Side-chain replacements in an antibody Fv against a PadR family regulator

The starting design was an antibody Fv set against a PadR family transcriptional regulator from Eubacteriales, possibly a single domain of that protein.

Target sequence: MKVDKSLITGSTTMLVLSLLKDGDKYGYEMIKELEKKSDETFSLKEGTLYPILHGLEVDGMVESYSKESEMGRKRKYYRLTKKGLRLLEEKKEEWNLFASKVNKVLGGSGYALA

Starting design: VH: QVQLQESGAEVMKPGASVKISCKATGYTLADYWMEWVKQRPGHGLEWIGEIFLKLHYIYYNEKFKGKATFTADTSSNTAYMQLSSLTSEDSAVYYCARFFLGMDYWGQGTTLTVSS VL: DIELTQSPATLSVTPGDSVSLSCRASQSVDDYLHWYQQKSHESPRLLIKYASKLQSGIPSRFSGSGSGTDFTLSINSVETEDFGMYFCQQLDSKPETFGGGTKLEIK

Backbone model:
């Protein structure tokens, strides 16, 4: 069963920030980690990821730095800032509230009478 | 039951070094920022810097670069701050504090007295 | 460094009074400002985070307001356990800095 992309789009910033909670990552690594953690339910393209990372960096929610591999390749790593951590926690609270209220509407109707 | 237990009071001579410990219980120290704060009468509170062990983030207030060094040990769940080349200006109470959307848990403070 | 100026330096009140404590920043810190209480011989305790959010476990008589450069901590109906020092802290830019404090004391 696949999840409609419109439902995924609303959570993308939260998911990107959450991927940096476990350590600094570069973009491709973030794409692969998201696919792995979601059992390939979420698929994030470079064309979507990098604009999000850029906006987060401009706002101070992440920082970037370049690190060279042993093969001489330069990779742009991202790290979560304390401001980014706050944004992540706020997005998680918002998501939990949203999900709670949706579930209440779907399952909270009706009473049985004897 | 998050608790931060600092090492006991220290009396040191000028020029010496001291290492203050901050043992965390009730949570995994490596998963959160640890802050270090200096408090002197008449000078208020000063931010020394912070460490996030799991992610290898270390930031020092420029005023304390070369003075303070942060380390931590995951096996003992303990953070450390070393102060070097002590002077009377280093006499203060030193706090460690966990940061999670604010400095929500603080150690009890370590009093350092540097006297000749 | 961002300077935080707290006023008044000392505030003498009777239990039951309502009070406001001021913290002013030398430049905008948006809402990246926290408030702490420190009683005699104790470690600081977080009261208000991000200008206005009450920390879990803190009585609702405490509240915070403001953004940018001007911030206020309010205590409705001061209780005897509220006497002590109050500090603001900014974390918008490094180095993080604290205000000089306001002493709340019994009249």
């Amino acid at each position: 069963m696949k999840v409609d992309k419109s439902l995924i789009t609303g959570s993308t910033t939260m998911l990107v920030l959450s991927l940096l909670k476990d350590g600094d990552k570069y973009g491709y690594e973030m794409i692969k980690e998201l696919e792995k953690k979601s059992d390939e339910t979420f698929s994030l393209k470079e064309g979507t990821l990098y604009p999000i990372l850029h906006g987060l960096e401009v706002d101070g929610m992440v920082e970037s730095y370049s690190k060279e591999s042993e093969m001489g390749r330069k990779r742009k790593y991202y790290r979560l800032t304390k401001k980014g951590l706050r944004l992540l926690e706020e997005k998680k609270e918002e998501w939990n509230l949203f999900a709670s209220k949706v579930n209440k509407v779907l399952g909270g109707s009706g009473y049985a009478l004897a | 039951q998050v608790q931060l237990q600092e090492s006991g009071a220290e009396v040191m001579k000028p020029g010496a070094s001291v290492k203050i410990s901050c043992k965390a219980t009730g949570y995994t120290l490596a998963d959160y920022w640890m802050e270090w704060v200096k408090q002197r009468p008449g000078h208020g509170l000063e931010w020394i810097g912070e460490i996030f062990l799991k992610l290898h983030y270390i930031y020092y207030n420029e005023k304390f670069k070369g003075k303070a060094t942060f380390t931590a040990d995951t096996s003992s769940n303990t953070a450390y701050m070393q102060l070097s080349s002590l002077t009377s200006e280093d006499s203060a109470v030193y706090y460690c504090a966990r940061f999670f959307l604010g400095m929500d848990y603080w150690g009890q403070g370590t009093t350092l007295t540097v006297s000749s | 460094d961002i300077e935080l100026t707290q006023s008044p330096a000392t505030l003498s009140v009777t239990p039951g009074d309502s009070v406001s404590l001021s913290c002013r920043a030398s430049q905008s810190v948006d809402d990246y400002l926290h408030w702490y209480q420190q009683k005699s011989h104790e470690s600081p305790r977080l009261l208000i985070k991000y200008a206005s959010k009450l920390q879990s476990g803190i009585p609702s008589r405490f509240s915070g307001s403001g953004s940018g450069t001007d911030f206020t901590l309010s205590i409705n109906s001061v209780e005897t356990e509220d006497f002590g020092m109050y500090f603001c802290q900014q974390l918008d830019s490094k180095p993080e800095t604290f205000g000089g404090g306001t002493k709340l004391e019994i009249k």

All structures and binding effects here were computed, and experiments might show something different. Numbering runs sequentially along each chain shown, and antibody residues are marked heavy or light.

The Fv sat mainly on one target helix. Target K82 lay against heavy W33 and F99 and formed salt bridges with heavy E35, heavy E50 and light E96. Light Y32 and D92 held target K83, light D31 and Y50 met target R86, and heavy F100 and L101 rested on target E89. To one side, heavy CDR2 reached target D22, G23 and D24, along with target R79 on a nearby strand. Each mutant was compared with the parent sequence, meaning the best design up to that point.

1. What heavy E50->Q did to predicted binding was reduce it sharply. The glutamate had lain against target K82 and paired with its charge, whereas the mutant could not be placed reliably on the target. Glutamine has nearly the same shape but is neutral, which suggests that the negative charge was what mattered here.

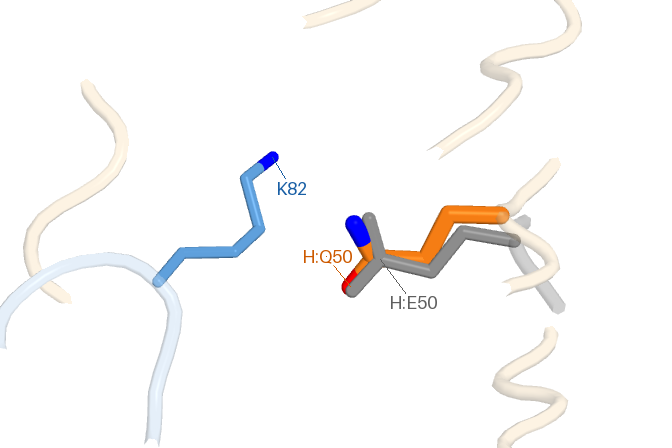
Heavy E50->Q beside target K82, with the old side chain in gray, the new one in orange and the target in blue. These views use one predicted model apiece and draw its polar contacts as dashes; the text counts only contacts that most of the models share.

2. In the model, heavy L55->Y/light Y50->A appeared to compromise binding. The new tyrosine kept the leucine's packing on target D22 and G23 and added hydrogen bonds to the target backbone from K21 to G23, but heavy K54 lost its salt bridge to target D22. Light A50 only grazed target R86, which light Y32 now touched. The losses may have outweighed the new bonds, though neither replacement was tested alone.

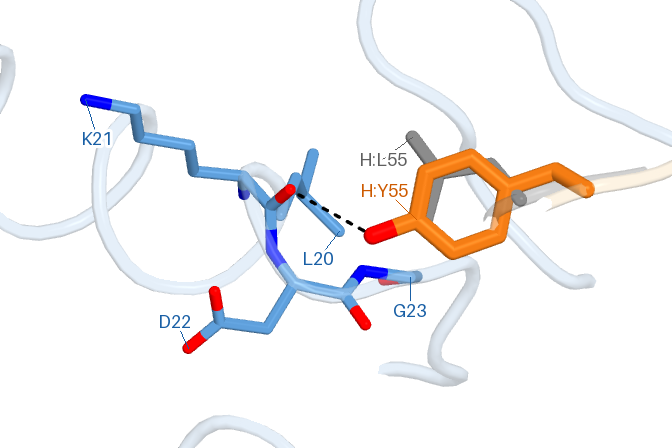
Heavy L55->Y with target L20, K21, D22 and G23.

3. Following heavy F99->R, the antibody was expected to bind far less tightly. The phenylalanine ring had flanked target K82, and with arginine no dependable binding arrangement emerged. A positive side chain here would probably repel that lysine and compete for the acidic groups around it.

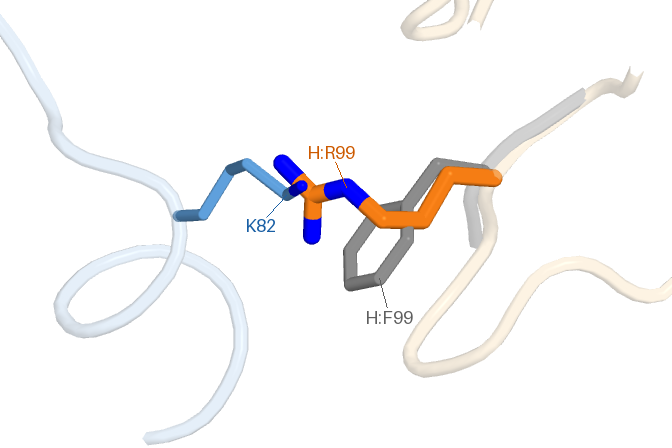
Heavy F99->R near target K82, with the mutant laid onto the parent's pose.

4. Mutant heavy W33->E/light D31->Q was predicted to be strongly affinity-lowering. The tryptophan had covered target K82 and the aspartate had paired with target R86. The Fv now sat differently, with heavy E33 bridging to target R73 and R75 and light Q31 lacking a lasting partner. The new salt bridges evidently did not make up for leaving the original arrangement.

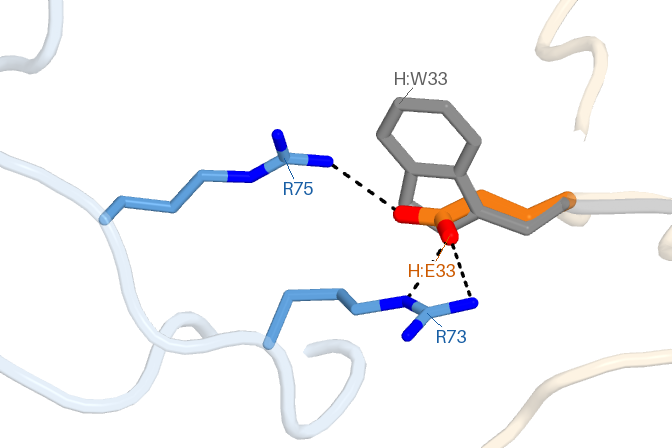
Heavy W33->E with target R73 and R75, with the parent laid onto the mutant's pose.

5. Against the parent sequence, heavy M103->I roughly tied on computed affinity. Neither side chain made sustained contact with the target, so this exchange of hydrophobic residues in heavy CDR3 probably left the interface undisturbed. The starting design remained the parent sequence.

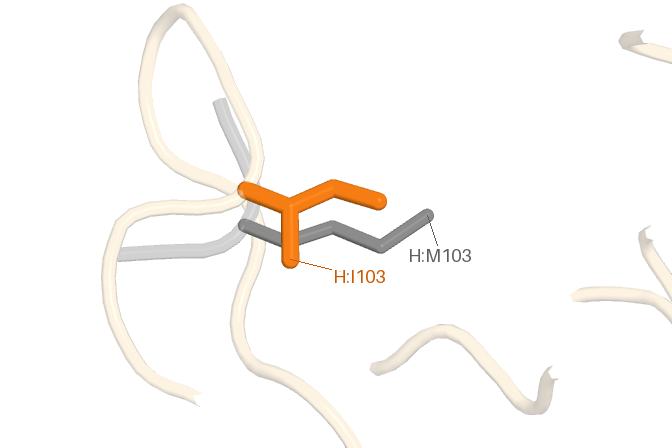
Heavy M103->I, with no target residue near enough to draw.

6. The modelled effect of heavy F99->W/heavy L101->V was a large drop in binding. The phenylalanine had packed against target K82 and the leucine against target R86 and E89, but the mutant had no trustworthy placement. Tryptophan may have crowded the lysine, the shorter valine may have fallen short of the helix, or both.

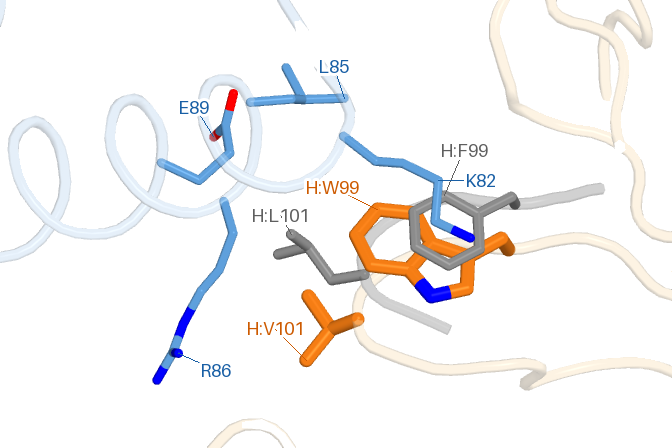
Heavy F99->W/heavy L101->V with target K82, L85, R86 and E89.

7. According to the calculation, heavy W33->Y/heavy L55->T appeared to boost binding. Tyrosine preserved the aromatic packing on target K82 and added a hydrogen bond to the backbone of target L80. Threonine lay on target G23 and D24, where leucine had touched D22 and G23. Meanwhile, heavy Y57 let go of target D24, and heavy Y59 lost its hydrogen bond to target R79. The source of the gain could not be separated, and both replacements entered the parent sequence.

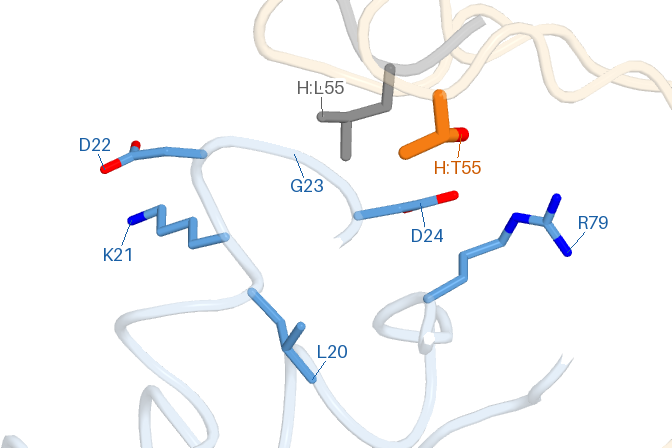
Heavy L55->T with target L20 through D24 and R79.

8. After heavy F99->L/heavy F100->L, much weaker binding was predicted. Heavy L99 still touched target K82, which heavy E50 now also packed against, while heavy L100 met target L85 instead of E89. The contacts alone hardly explained so large a loss, but flat rings may fit this helix better than branched side chains.

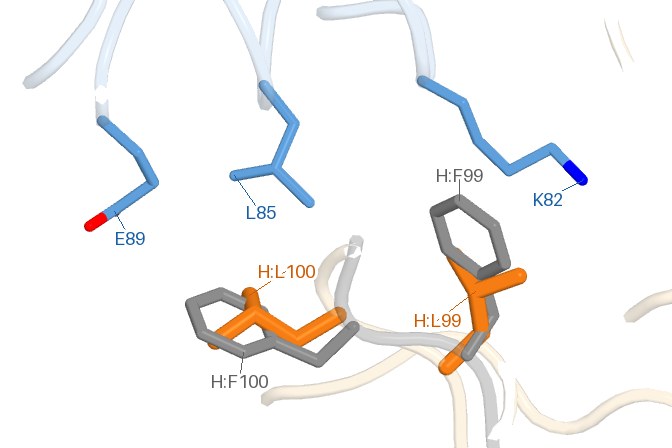
Heavy F99->L/heavy F100->L with target K82, L85 and E89.

9. Mutant light D92->N was computed to be affinity-preserving. Its backbone hydrogen bond to target K83 survived, and a neutral hydrogen bond took the place of the salt bridge. Charge therefore seemed dispensable here, unlike at heavy position 50. The replacement was not carried forward.

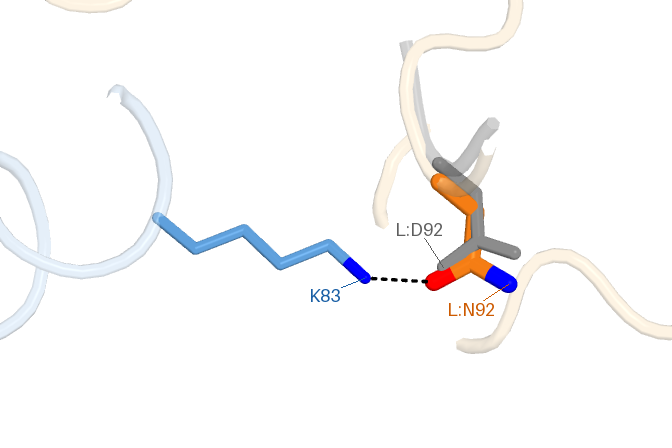
Light D92->N beside target K83.

10. Compared with the parent sequence, heavy E35->Q/heavy F100->R lost on predicted affinity. Glutamine turned a salt bridge with target K82 into a hydrogen bond. Arginine gave up the ring's packing on target E89 and found no stable partner, despite that residue's opposite charge. Either change could have contributed.

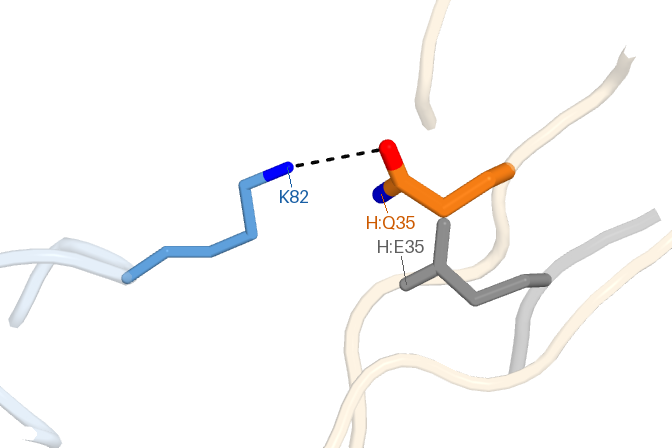
Heavy E35->Q beside target K82.

11. What light D31->E/light D92->E did to modelled binding was weaken it. The respective salt bridges to target R86 and K83 persisted, as did the backbone hydrogen bond to K83, so the contacts did not explain the result. The longer, more flexible glutamates may have been costlier to hold in place.

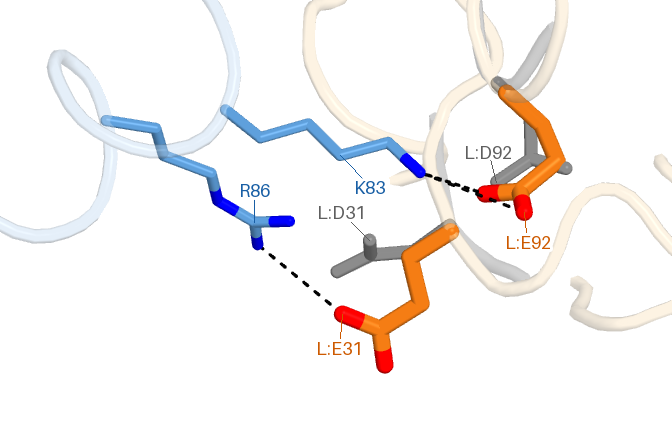
Light D31->E/light D92->E with target K83 and R86.

12. In the prediction, heavy T55->A appeared to strengthen binding. Threonine had rested on target G23 and D24, whereas alanine packed against target R79 and hydrogen-bonded to it through its own backbone. Heavy K54 gained a backbone-to-backbone bond with target D24, and heavy H56 both packed on and hydrogen-bonded to that aspartate. The loop seemed to have settled into a better fit, and alanine joined the parent sequence.

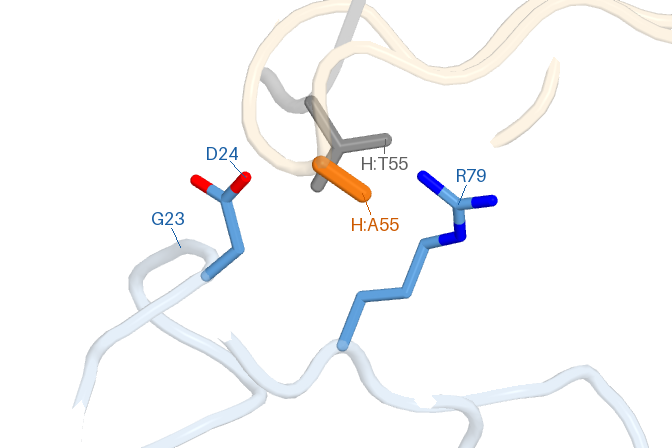
Heavy T55->A with target G23, D24 and R79.

13. Following heavy A55->L/heavy F99->Y, the antibody was expected to bind more tightly. Leucine kept alanine's hold on target R79 and extended the packing to target G23 and L80. Tyrosine stayed on target K82 but lacked the contact with target L85 that phenylalanine had by then acquired. The hydrogen bonds from heavy Y33 to target L80 and heavy K54 to target D24 disappeared. Broader leucine packing or a more polar ring beside the lysine may have helped, and both replacements were kept.

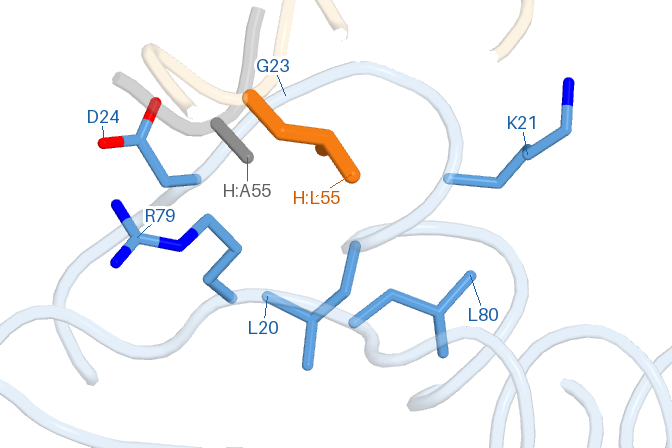
Heavy A55->L with target L20, K21, G23, D24, R79 and L80.

14. Mutant heavy E35->G/light D92->T was modelled as roughly affinity-preserving. These positions lost their salt bridges to target K82 and K83 respectively, although threonine retained the backbone hydrogen bond to K83. Heavy E50 and light E96 perhaps supplied enough negative charge around target K82. The parent sequence stayed unchanged.

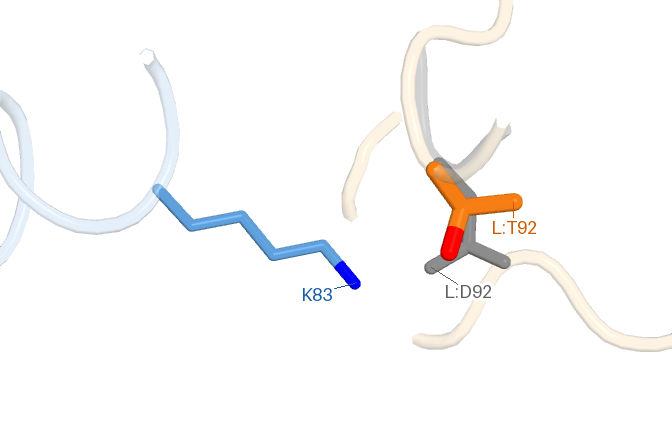
Light D92->T beside target K83.

15. Against the parent sequence, heavy Y57->P/light K53->V lost heavily on computed affinity. Proline touched target R79 as tyrosine had, but heavy L55 lost its packing and backbone bond there, suggesting a distorted loop. Heavy Y33 switched its hydrogen bond from the backbone of target K82 to that of L80, and heavy Y59 gained one to target E63. Valine removed the lysine's salt bridge to target E90, along with its close approach to the like-charged target R86. Neither replacement could be singled out.

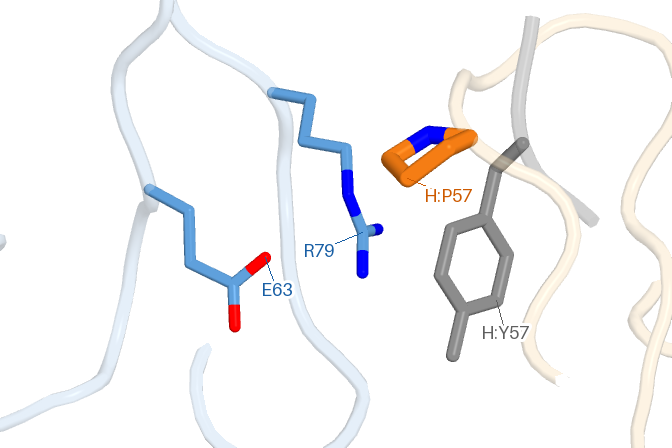
Heavy Y57->P with target E63 and R79.

The best design overall came from mutant 13: VH: QVQLQESGAEVMKPGASVKISCKATGYTLADYYMEWVKQRPGHGLEWIGEIFLKLHYIYYNEKFKGKATFTADTSSNTAYMQLSSLTSEDSAVYYCARYFLGMDYWGQGTTLTVSS VL: DIELTQSPATLSVTPGDSVSLSCRASQSVDDYLHWYQQKSHESPRLLIKYASKLQSGIPSRFSGSGSGTDFTLSINSVETEDFGMYFCQQLDSKPETFGGGTKLEIK

Because heavy position 55 had returned to leucine, this design differed from the start only by heavy W33->Y/heavy F99->Y. Together, these gave far stronger predicted binding and a confidently modelled interface.

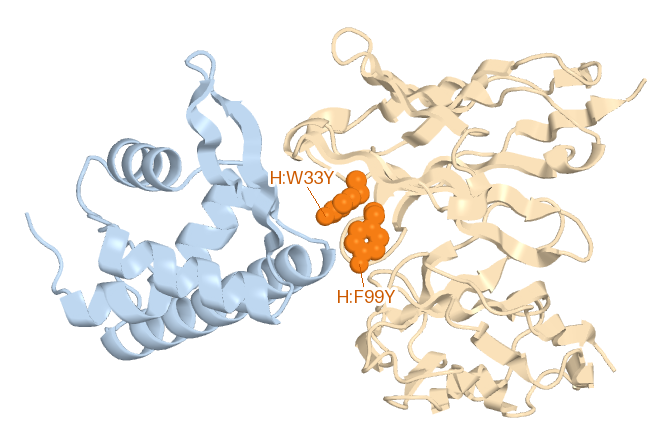
The whole final complex, with the target in pale blue, the antibody in pale orange and the side chains that differ from the start as orange spheres.

For this target, the predictions favored surrounding target K82 with aromatic rings and negative charge: tyrosines at heavy 33 and 99, glutamate at heavy 50, and the untested light E96. Along the same helix, the best design kept hydrophobic heavy F100 and L101 over target L85 and E89, with light D31 and Y50 at target R86 and light K53 at target E90. The acids at heavy 35 and light 92 appeared replaceable. In heavy CDR2, the favored designs had alanine or leucine at position 55, with its backbone bonded to target R79.

The predictions argued most directly against neutralizing heavy E50 or putting arginine at heavy 99. With less certainty, because the changes came in pairs, they also disfavored an acid at heavy 33, proline at heavy 57, tryptophan or leucine at heavy 99, loss of the ring at heavy 100 or light 50, and longer acids at light 31 and 92.